Reshaping a minibinder against a DinB-like protein

The starting design is a helical minibinder of 78 residues, and the prediction finds no settled way for it to sit on its target, a DinB-like domain-containing protein from an unclassified Geomicrobium. Every structure here is computed, and every verdict on binding comes from a score for the predicted interface, with nothing measured.

The target sequence, which may be one domain of the full protein: MQHDAFINDEVTQLCRLNDTTLTAPIAPEKWSIKEIIGHMYYWDGYLCEHVLPYIEESVSLPEFPSHDEFNQKAMEKIQRRSPKEVLQQFLRQRRKLITAFSKHPDSLVFTIREGLEDVPYTIQQLRHDFLEHDEHHLLQIRQFLSDRSVDSPNS

The starting binder: MEEMREIVRRMTREELRELLDFLRRKMRELGIDDPELKEKLYRLARHLILIGSRAPEKIAEHYPDLEEIIERIVEAAR

Backbone model:
Amino acid sequence: MQHDAFINDEVTQLCRLNDTTLTAPIAPEKWSIKEIIGHMYYWDGYLCEHVLPYIEESVSLPEFPSHDEFNQKAMEKIQRRSPKEVLQQFLRQRRKLITAFSKHPDSLVFTIREGLEDVPYTIQQLRHDFLEHDEHHLLQIRQFLSDRSVDSPNS
Amino acid sequence: MEEMREIVRRMTREELRELLDFLRRKMRELGIDDPELKEKLYRLARHLILIGSRAPEKIAEHYPDLEEIIERIVEAAR
């Protein structure tokens, strides 16, 4: 899966940063790099464990968990882990996700429940939407790191 | 509409779910059975499912689809 090489390469580079940088909120009241990557790690886990193994044509999958509750539990679970541990867990989980997606043709159609509707997807659409989500987070991280280097008097 | 884009960006995920549910119900009530328009609604709904707190921003990026749905409902209701 093409997007995973790009994302894993970037997260591998983030592992070189010090713990202070990795745990600093990227903006007031926002997540840190550790928390962003931990969030991605747990959603990749959800796809691997609860979505991709059950995709069959004409099968309706249950509604995704409440995003706020799921994310809050993810933050609690990573609270005592080092940032480097969280990043390494993400890298391993993302490799599992890549394998799980590769088991299905891109054109396979399934539905996911959203309230009273079964919303149609293809494998390609699901993968693309997660890629866009990941890229958005990485863009925020890049901006945060760029802003820290601009604080230099010589910038 | 640029104003619609800004309004959507400020909405909560739950407000957007209610809006999309309302639009779907109005299309059904008014007999609007256009497959392309229904696909635009599904596209917007998929953002609610997968993007979470970023859903308002992503749906705002697709405001032309939302605008088209609203315009068709308004025209059909005349």

Each round mutates the template, meaning the best binder so far, and compares the result with it.

The first round tries I49Y, in the binder's third helix, and the modelled interaction gets weaker. Tyrosine replaces a compact, branched hydrocarbon with a larger ring and a hydroxyl. Neither version has a reliable placement on the target, so there are no contacts to explain the difference. The starting design remains the template.

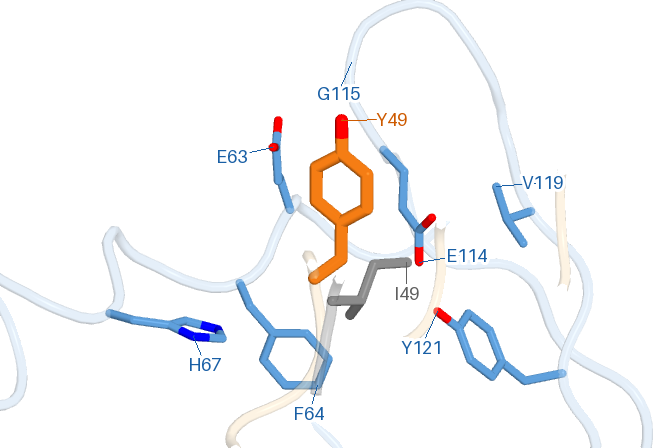
I49Y near target F64, H67, E114, V119 and Y121, with the old side chain gray, the new one orange and the target's residues blue. Dashes in these pictures mark polar contacts in a single prediction; a bond that most other predictions lack is treated as absent in the text.

Round two combines R24L in the second helix with L50V in the third, and the modelled interaction becomes much stronger. The binder now has a definite place on the target. Its L24 rests against target E117, while V50 meets target D129 and F130. Leucine can lie along the hydrocarbon stem of a glutamate, and valine offers a small nonpolar surface to the phenylalanine ring. Either could help, but they arrive together and neither can take the credit alone. The double mutant becomes the template.

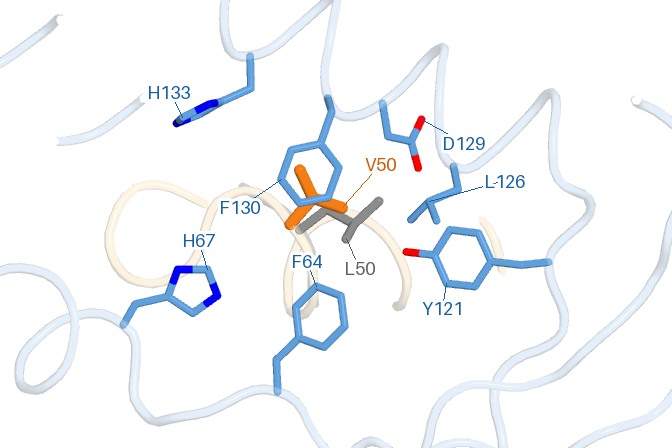
L50V with target F64, Y121, D129, F130 and H133.

Next comes L48Q, in the third helix, which is inferior by the score. The leucine only grazes target H67 and E114, and the polar glutamine does the same. Elsewhere, a hydrogen bond from binder E39 to target Q125 disappears. The local contacts do not explain the decline, though leucine may help hold the binder's own helices in place. L48 stays.

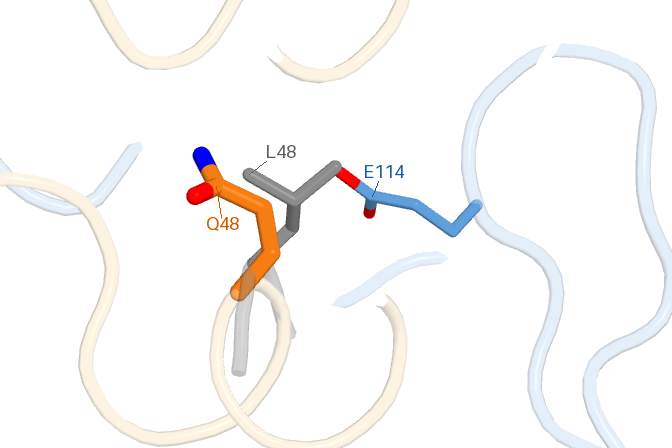
L48Q beside target E114.

With L24K, the predicted interaction weakens sharply. On paper the swap is attractive: lysine keeps the contact with target E117 and adds a salt bridge to it, although the bond from binder E39 to target Q125 is lost. The unsettled starting design also had a positive residue here, an arginine. Position 24 therefore seems to prefer a nonpolar side chain, even next to an acid, and the template keeps its leucine.

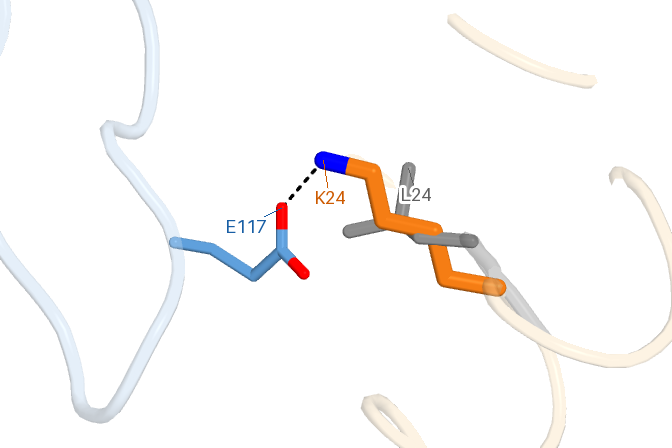
L24K beside target E117.

Round five pairs Y42D with R46I, both in the third helix, and the result is far inferior by the score. In the template, Y42 lies against target P120. Binder R46 donates a hydrogen bond to the backbone of that proline, leans on target Y121 and shares a backbone hydrogen bond with it. With both replaced, the binder has no dependable position. Losing this hold on the target's strand is a plausible cause, but the round cannot divide the blame. Both mutations are dropped.

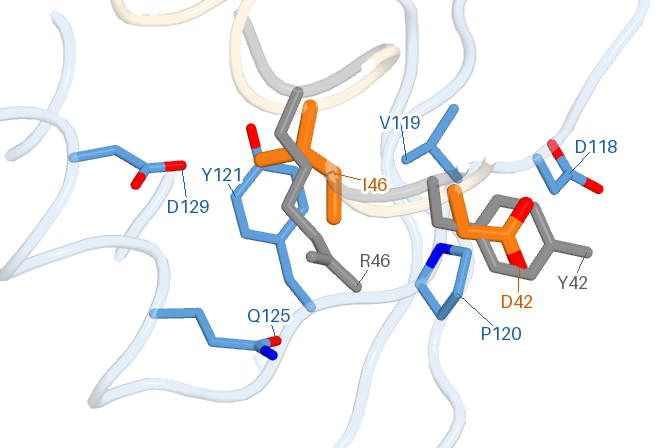
R46I and Y42D, laid onto the earlier design's pose, with target V119, P120, Y121, Q125 and D129.

K58N, in the fourth helix, makes the modelled interaction weaker. The lysine forms a salt bridge with target E132, whereas the shorter, neutral asparagine finds no lasting partner. The bond between binder E39 and target Q125 goes too. A long, positive side chain probably suits this acidic edge of the site, and K58 is retained.

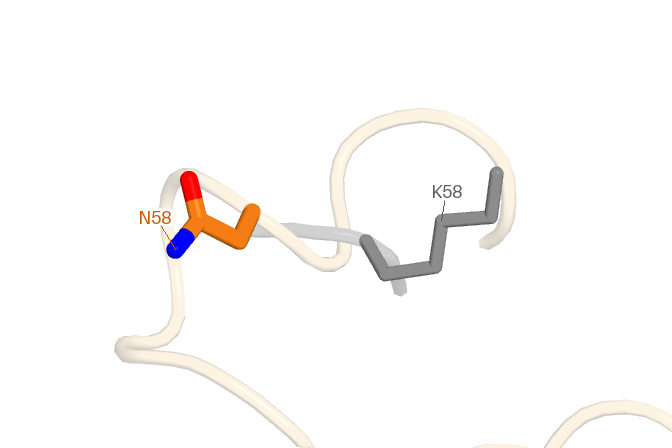
K58N, with the old binder laid onto the new pose and no target residue close enough to be drawn.

Round seven tests I49P, and the modelled interaction gets much weaker. In the template, I49 nestles among target F64, I112, E114, V119 and Y121, and makes a backbone hydrogen bond with target H67. With proline, the prediction can no longer place the binder with any certainty. Proline lacks the amide hydrogen that a helix relies on, so it may distort the third helix as well as filling this largely nonpolar pocket poorly. The template is unchanged.

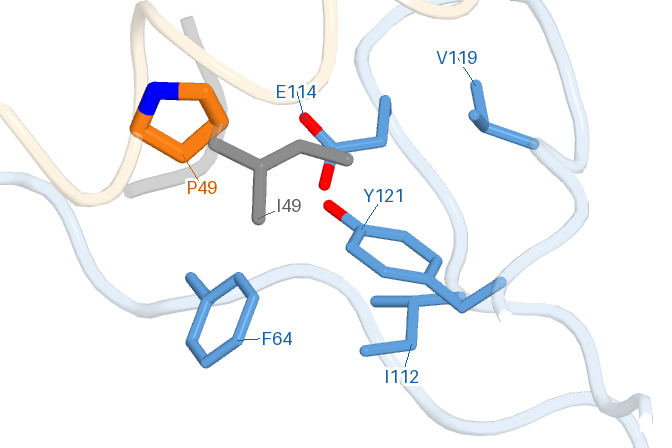
I49P among target F64, I112, E114, V119 and Y121.

I49L follows at the same position, and it is far inferior by the score. Leucine keeps the contacts with target F64 and I112 and the backbone bond with H67, but loses touch with E114, V119 and Y121. The wider interface shifts as well: binder D21 gains a hydrogen bond to the backbone of target L116, binder E61 comes close to the like-charged target E132, and binder E39 lets go of target Q125. Leucine has the same atoms as isoleucine but branches one carbon farther out, which suggests that the pocket is selective about shape. I49 is kept.

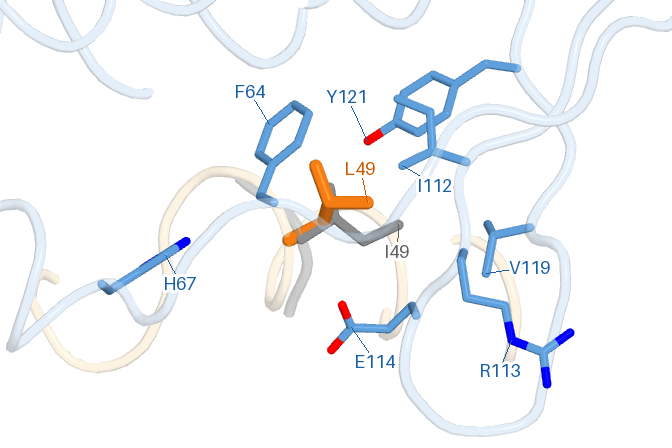
I49L among target F64, H67, I112, E114, V119 and Y121.

In round nine, L24K and V50M go in together, and the predicted interaction falls off steeply. The lysine again forms a salt bridge with target E117, while the bridge from binder R28 to that glutamate is lost. Methionine keeps valine's contacts with target D129 and F130 and extends to F64 and Y121. Since L24K is very costly by itself, this says little about methionine, except that its extra reach does not rescue the pair. Neither is carried forward.

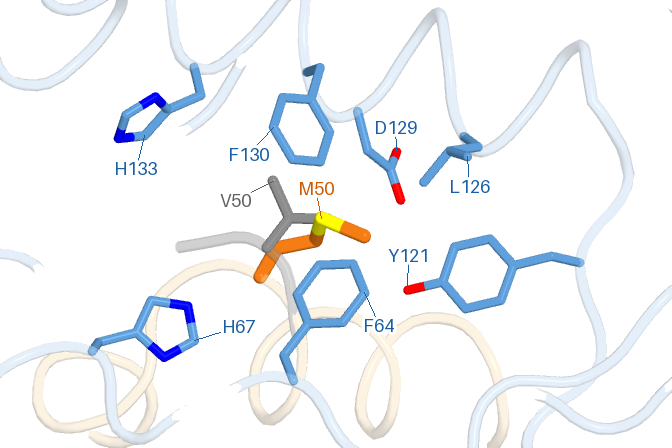
V50M with target F64, Y121, D129 and F130.

D21Y, in the second helix, leaves the modelled interaction essentially unchanged. The aspartate sits near target E117, one negative charge beside another. Tyrosine removes that pairing and spreads its ring over target E114, E117 and V119. Both changes sound helpful, and the contacts do not reveal why they bring no gain. The template keeps D21.

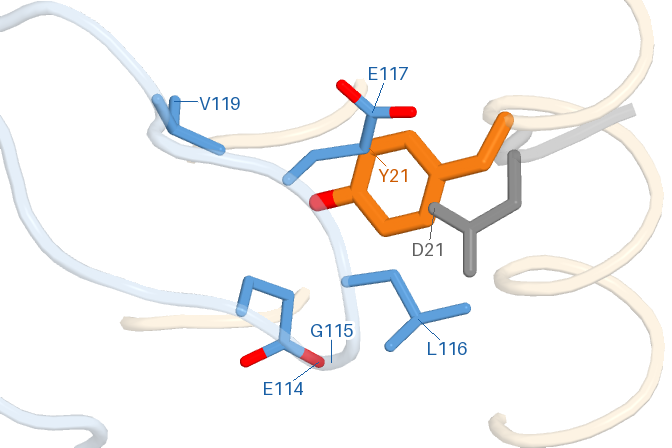
D21Y with target E114, E117 and V119.

Round eleven makes the single change R46D, and the modelled interaction is much weaker. Arginine's hydrogen bonds with target P120 and Y121, and its contact with the tyrosine, give way to a complex with no settled arrangement. Aspartate is short, cannot donate a hydrogen bond from its charged side chain, and brings negative charge to an acid-rich target. Y42 is intact this time, so replacing R46 is enough to unsettle the prediction. The arginine stays.

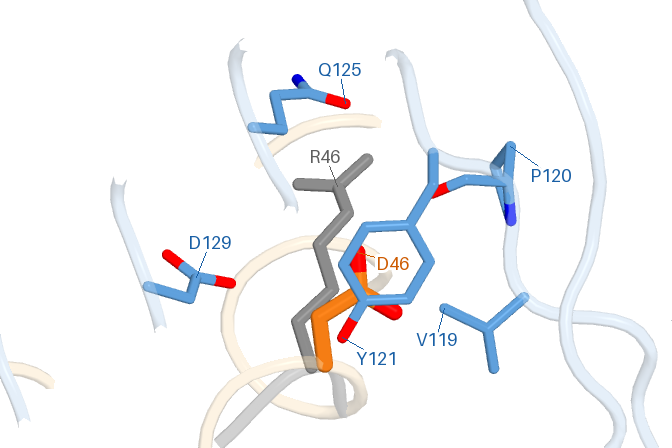
R46D, laid onto the earlier design's pose, with target P120, Y121, Q125 and D129.

I51W, in the third helix, is superior by the score. Isoleucine touches only target H133, while the broad tryptophan ring covers E132, H133 and H136 along a target helix. Binder V50 also picks up a contact with H133. In exchange, binder I49 loses its contact with target Y121, and binder E39 its bond to target Q125, so that bond is evidently dispensable. A better fit against the histidines may account for the gain, though the contacts alone cannot establish it. W51 joins the template.

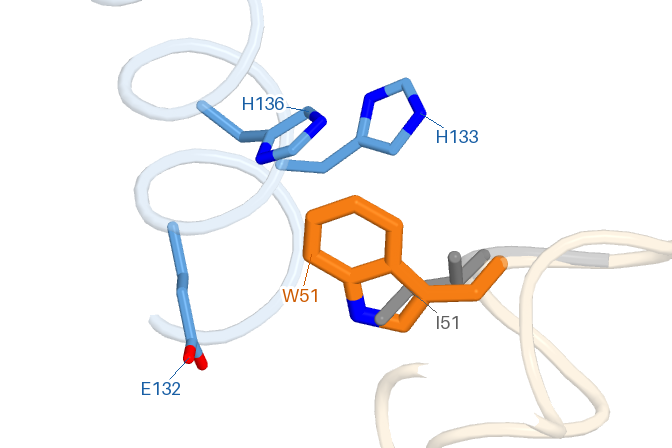
I51W with target E132, H133 and H136.

Round thirteen tries I49V, and the modelled interaction gets weaker. Valine preserves the contacts with target F64, I112 and E114 and the backbone bond with H67, but trades V119 for Y121. It branches like isoleucine and is one carbon shorter, so it probably fills the pocket less completely. That would fit the other substitutions here, none of which matches isoleucine in both size and shape. I49 remains.

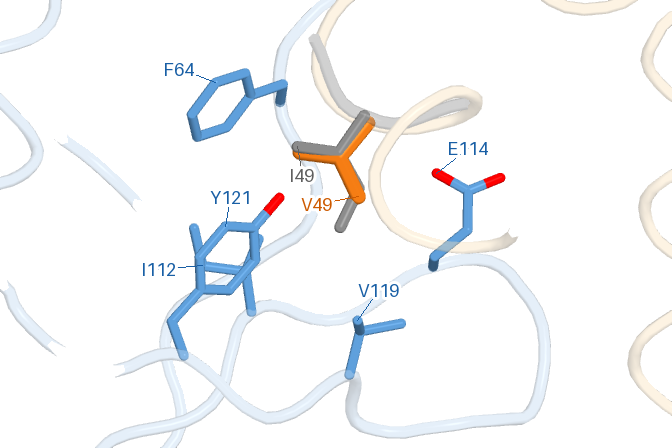
I49V among target F64, I112, E114, V119 and Y121.

R46F comes out far inferior by the score. The template's arginine still bonds to the backbone of target P120 and lies against Y121, but with phenylalanine the binder has no reliable placement. An aromatic ring could in principle meet the tyrosine, yet it cannot supply the hydrogen bond. Isoleucine and aspartate lack a donor too, which suggests that this position needs arginine's combination of reach, hydrogen bonding and perhaps charge. The mutation is set aside.

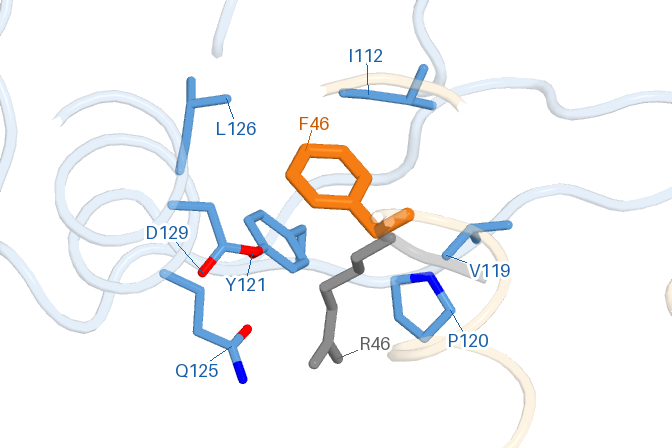
R46F with target V119, P120, Y121 and D129.

R28E reverses a charge in the second helix, and the predicted interaction holds about level. Arginine's salt bridge with target E117 disappears, and the glutamate makes no persistent contact with the target. The bridge apparently contributes little, as is common for charge pairs exposed to water. With nothing gained, the template keeps R28.

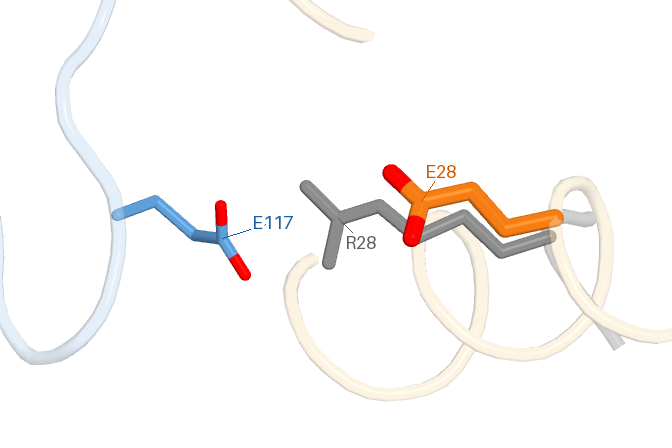
R28E near target E117.

With D21E, the modelled interaction gets stronger. The aspartate sits near the like-charged target E117, whereas glutamate, one carbon longer, touches target L116 and hydrogen-bonds to its backbone. The bond from binder E39 to target Q125 also returns. Tyrosine removed the charge here without benefit, and glutamate keeps it, so the gain probably comes from reaching the loop with a suitable hydrogen-bond acceptor. E21 enters the template.

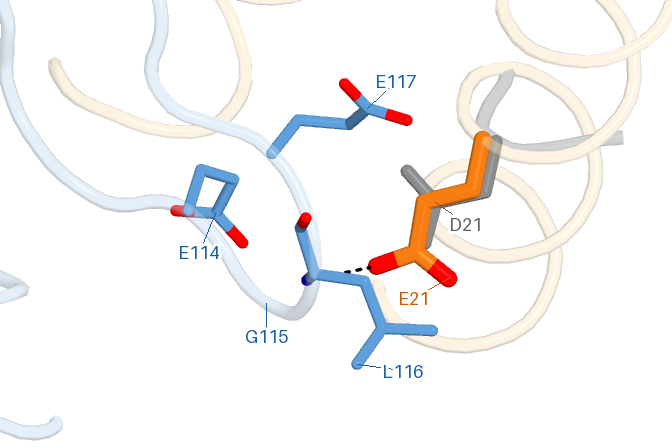
D21E with target G115, L116 and E117.

Round seventeen tries W51L, which is about equal by the score. Leucine keeps the contact with target H133 but gives up E132 and H136, and binder V50 no longer touches H133. The smaller footprint costs nothing evident, so tryptophan's broad coverage is not essential once E21 is present. The contacts do not explain why leucine keeps pace when isoleucine trailed in the earlier template. W51 stays.

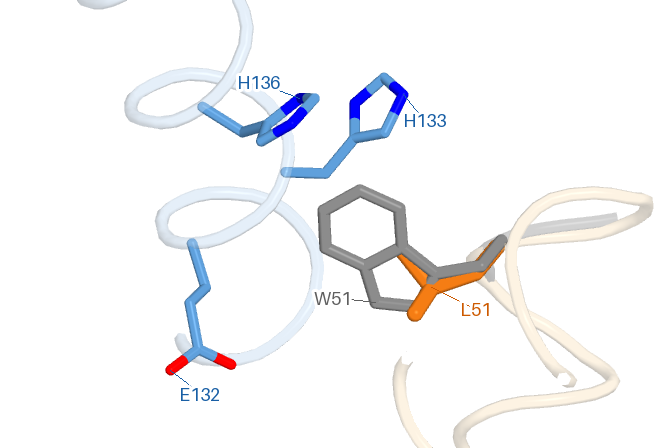
W51L with target E132, H133 and H136.

The best design overall is the one from round sixteen, carrying D21E, R24L, L50V and I51W. It is far superior to the start by the score, and its interface is predicted with confidence.

Its sequence: MEEMREIVRRMTREELRELLEFLLRKMRELGIDDPELKEKLYRLARHLIVWGSRAPEKIAEHYPDLEEIIERIVEAAR

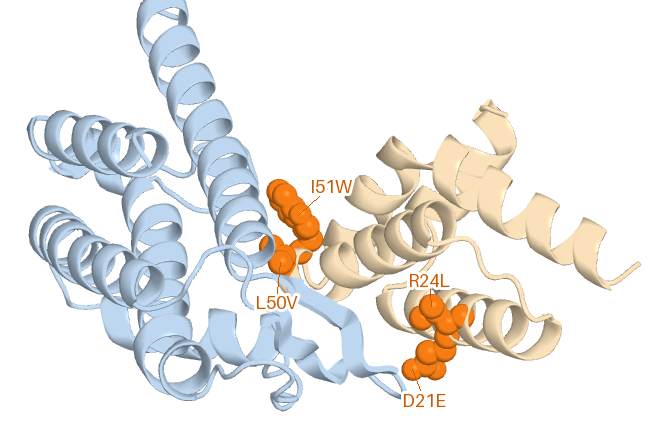
The whole final complex, with the target pale blue, the binder pale orange and the side chains that differ from the start as orange spheres.

The predictions favor a binder whose third helix carries the interface. Position 49 wants isoleucine, fitted among target F64, I112, E114 and V119. Position 46 wants arginine, bonded to the backbone of target P120 and lying against Y121. Next to these, valine at 50 meets target D129, F130 and H133, although its benefit is never separated from that of L24. Tryptophan or leucine serves at 51, against target H133, and leucine is preferred to glutamine at 48.

On the second helix, the predictions favor leucine at 24 against target E117, and glutamate at 21 reaching the backbone of target L116. Lysine does better than asparagine at 58, though its salt bridge is absent from the final model. That model also pairs binder R13 and R17 with target E114, R17 with target E63, and binder R54 with target H136, but no round tests these contacts.

The changes to avoid, by these predictions, are reshaping I49, replacing R46 with an acidic or nonpolar residue, and putting lysine at 24. Although the site is rich in acids, an added salt bridge is no guarantee of stronger predicted binding, and a close nonpolar fit and hydrogen bonds to the target's backbone appear to matter more.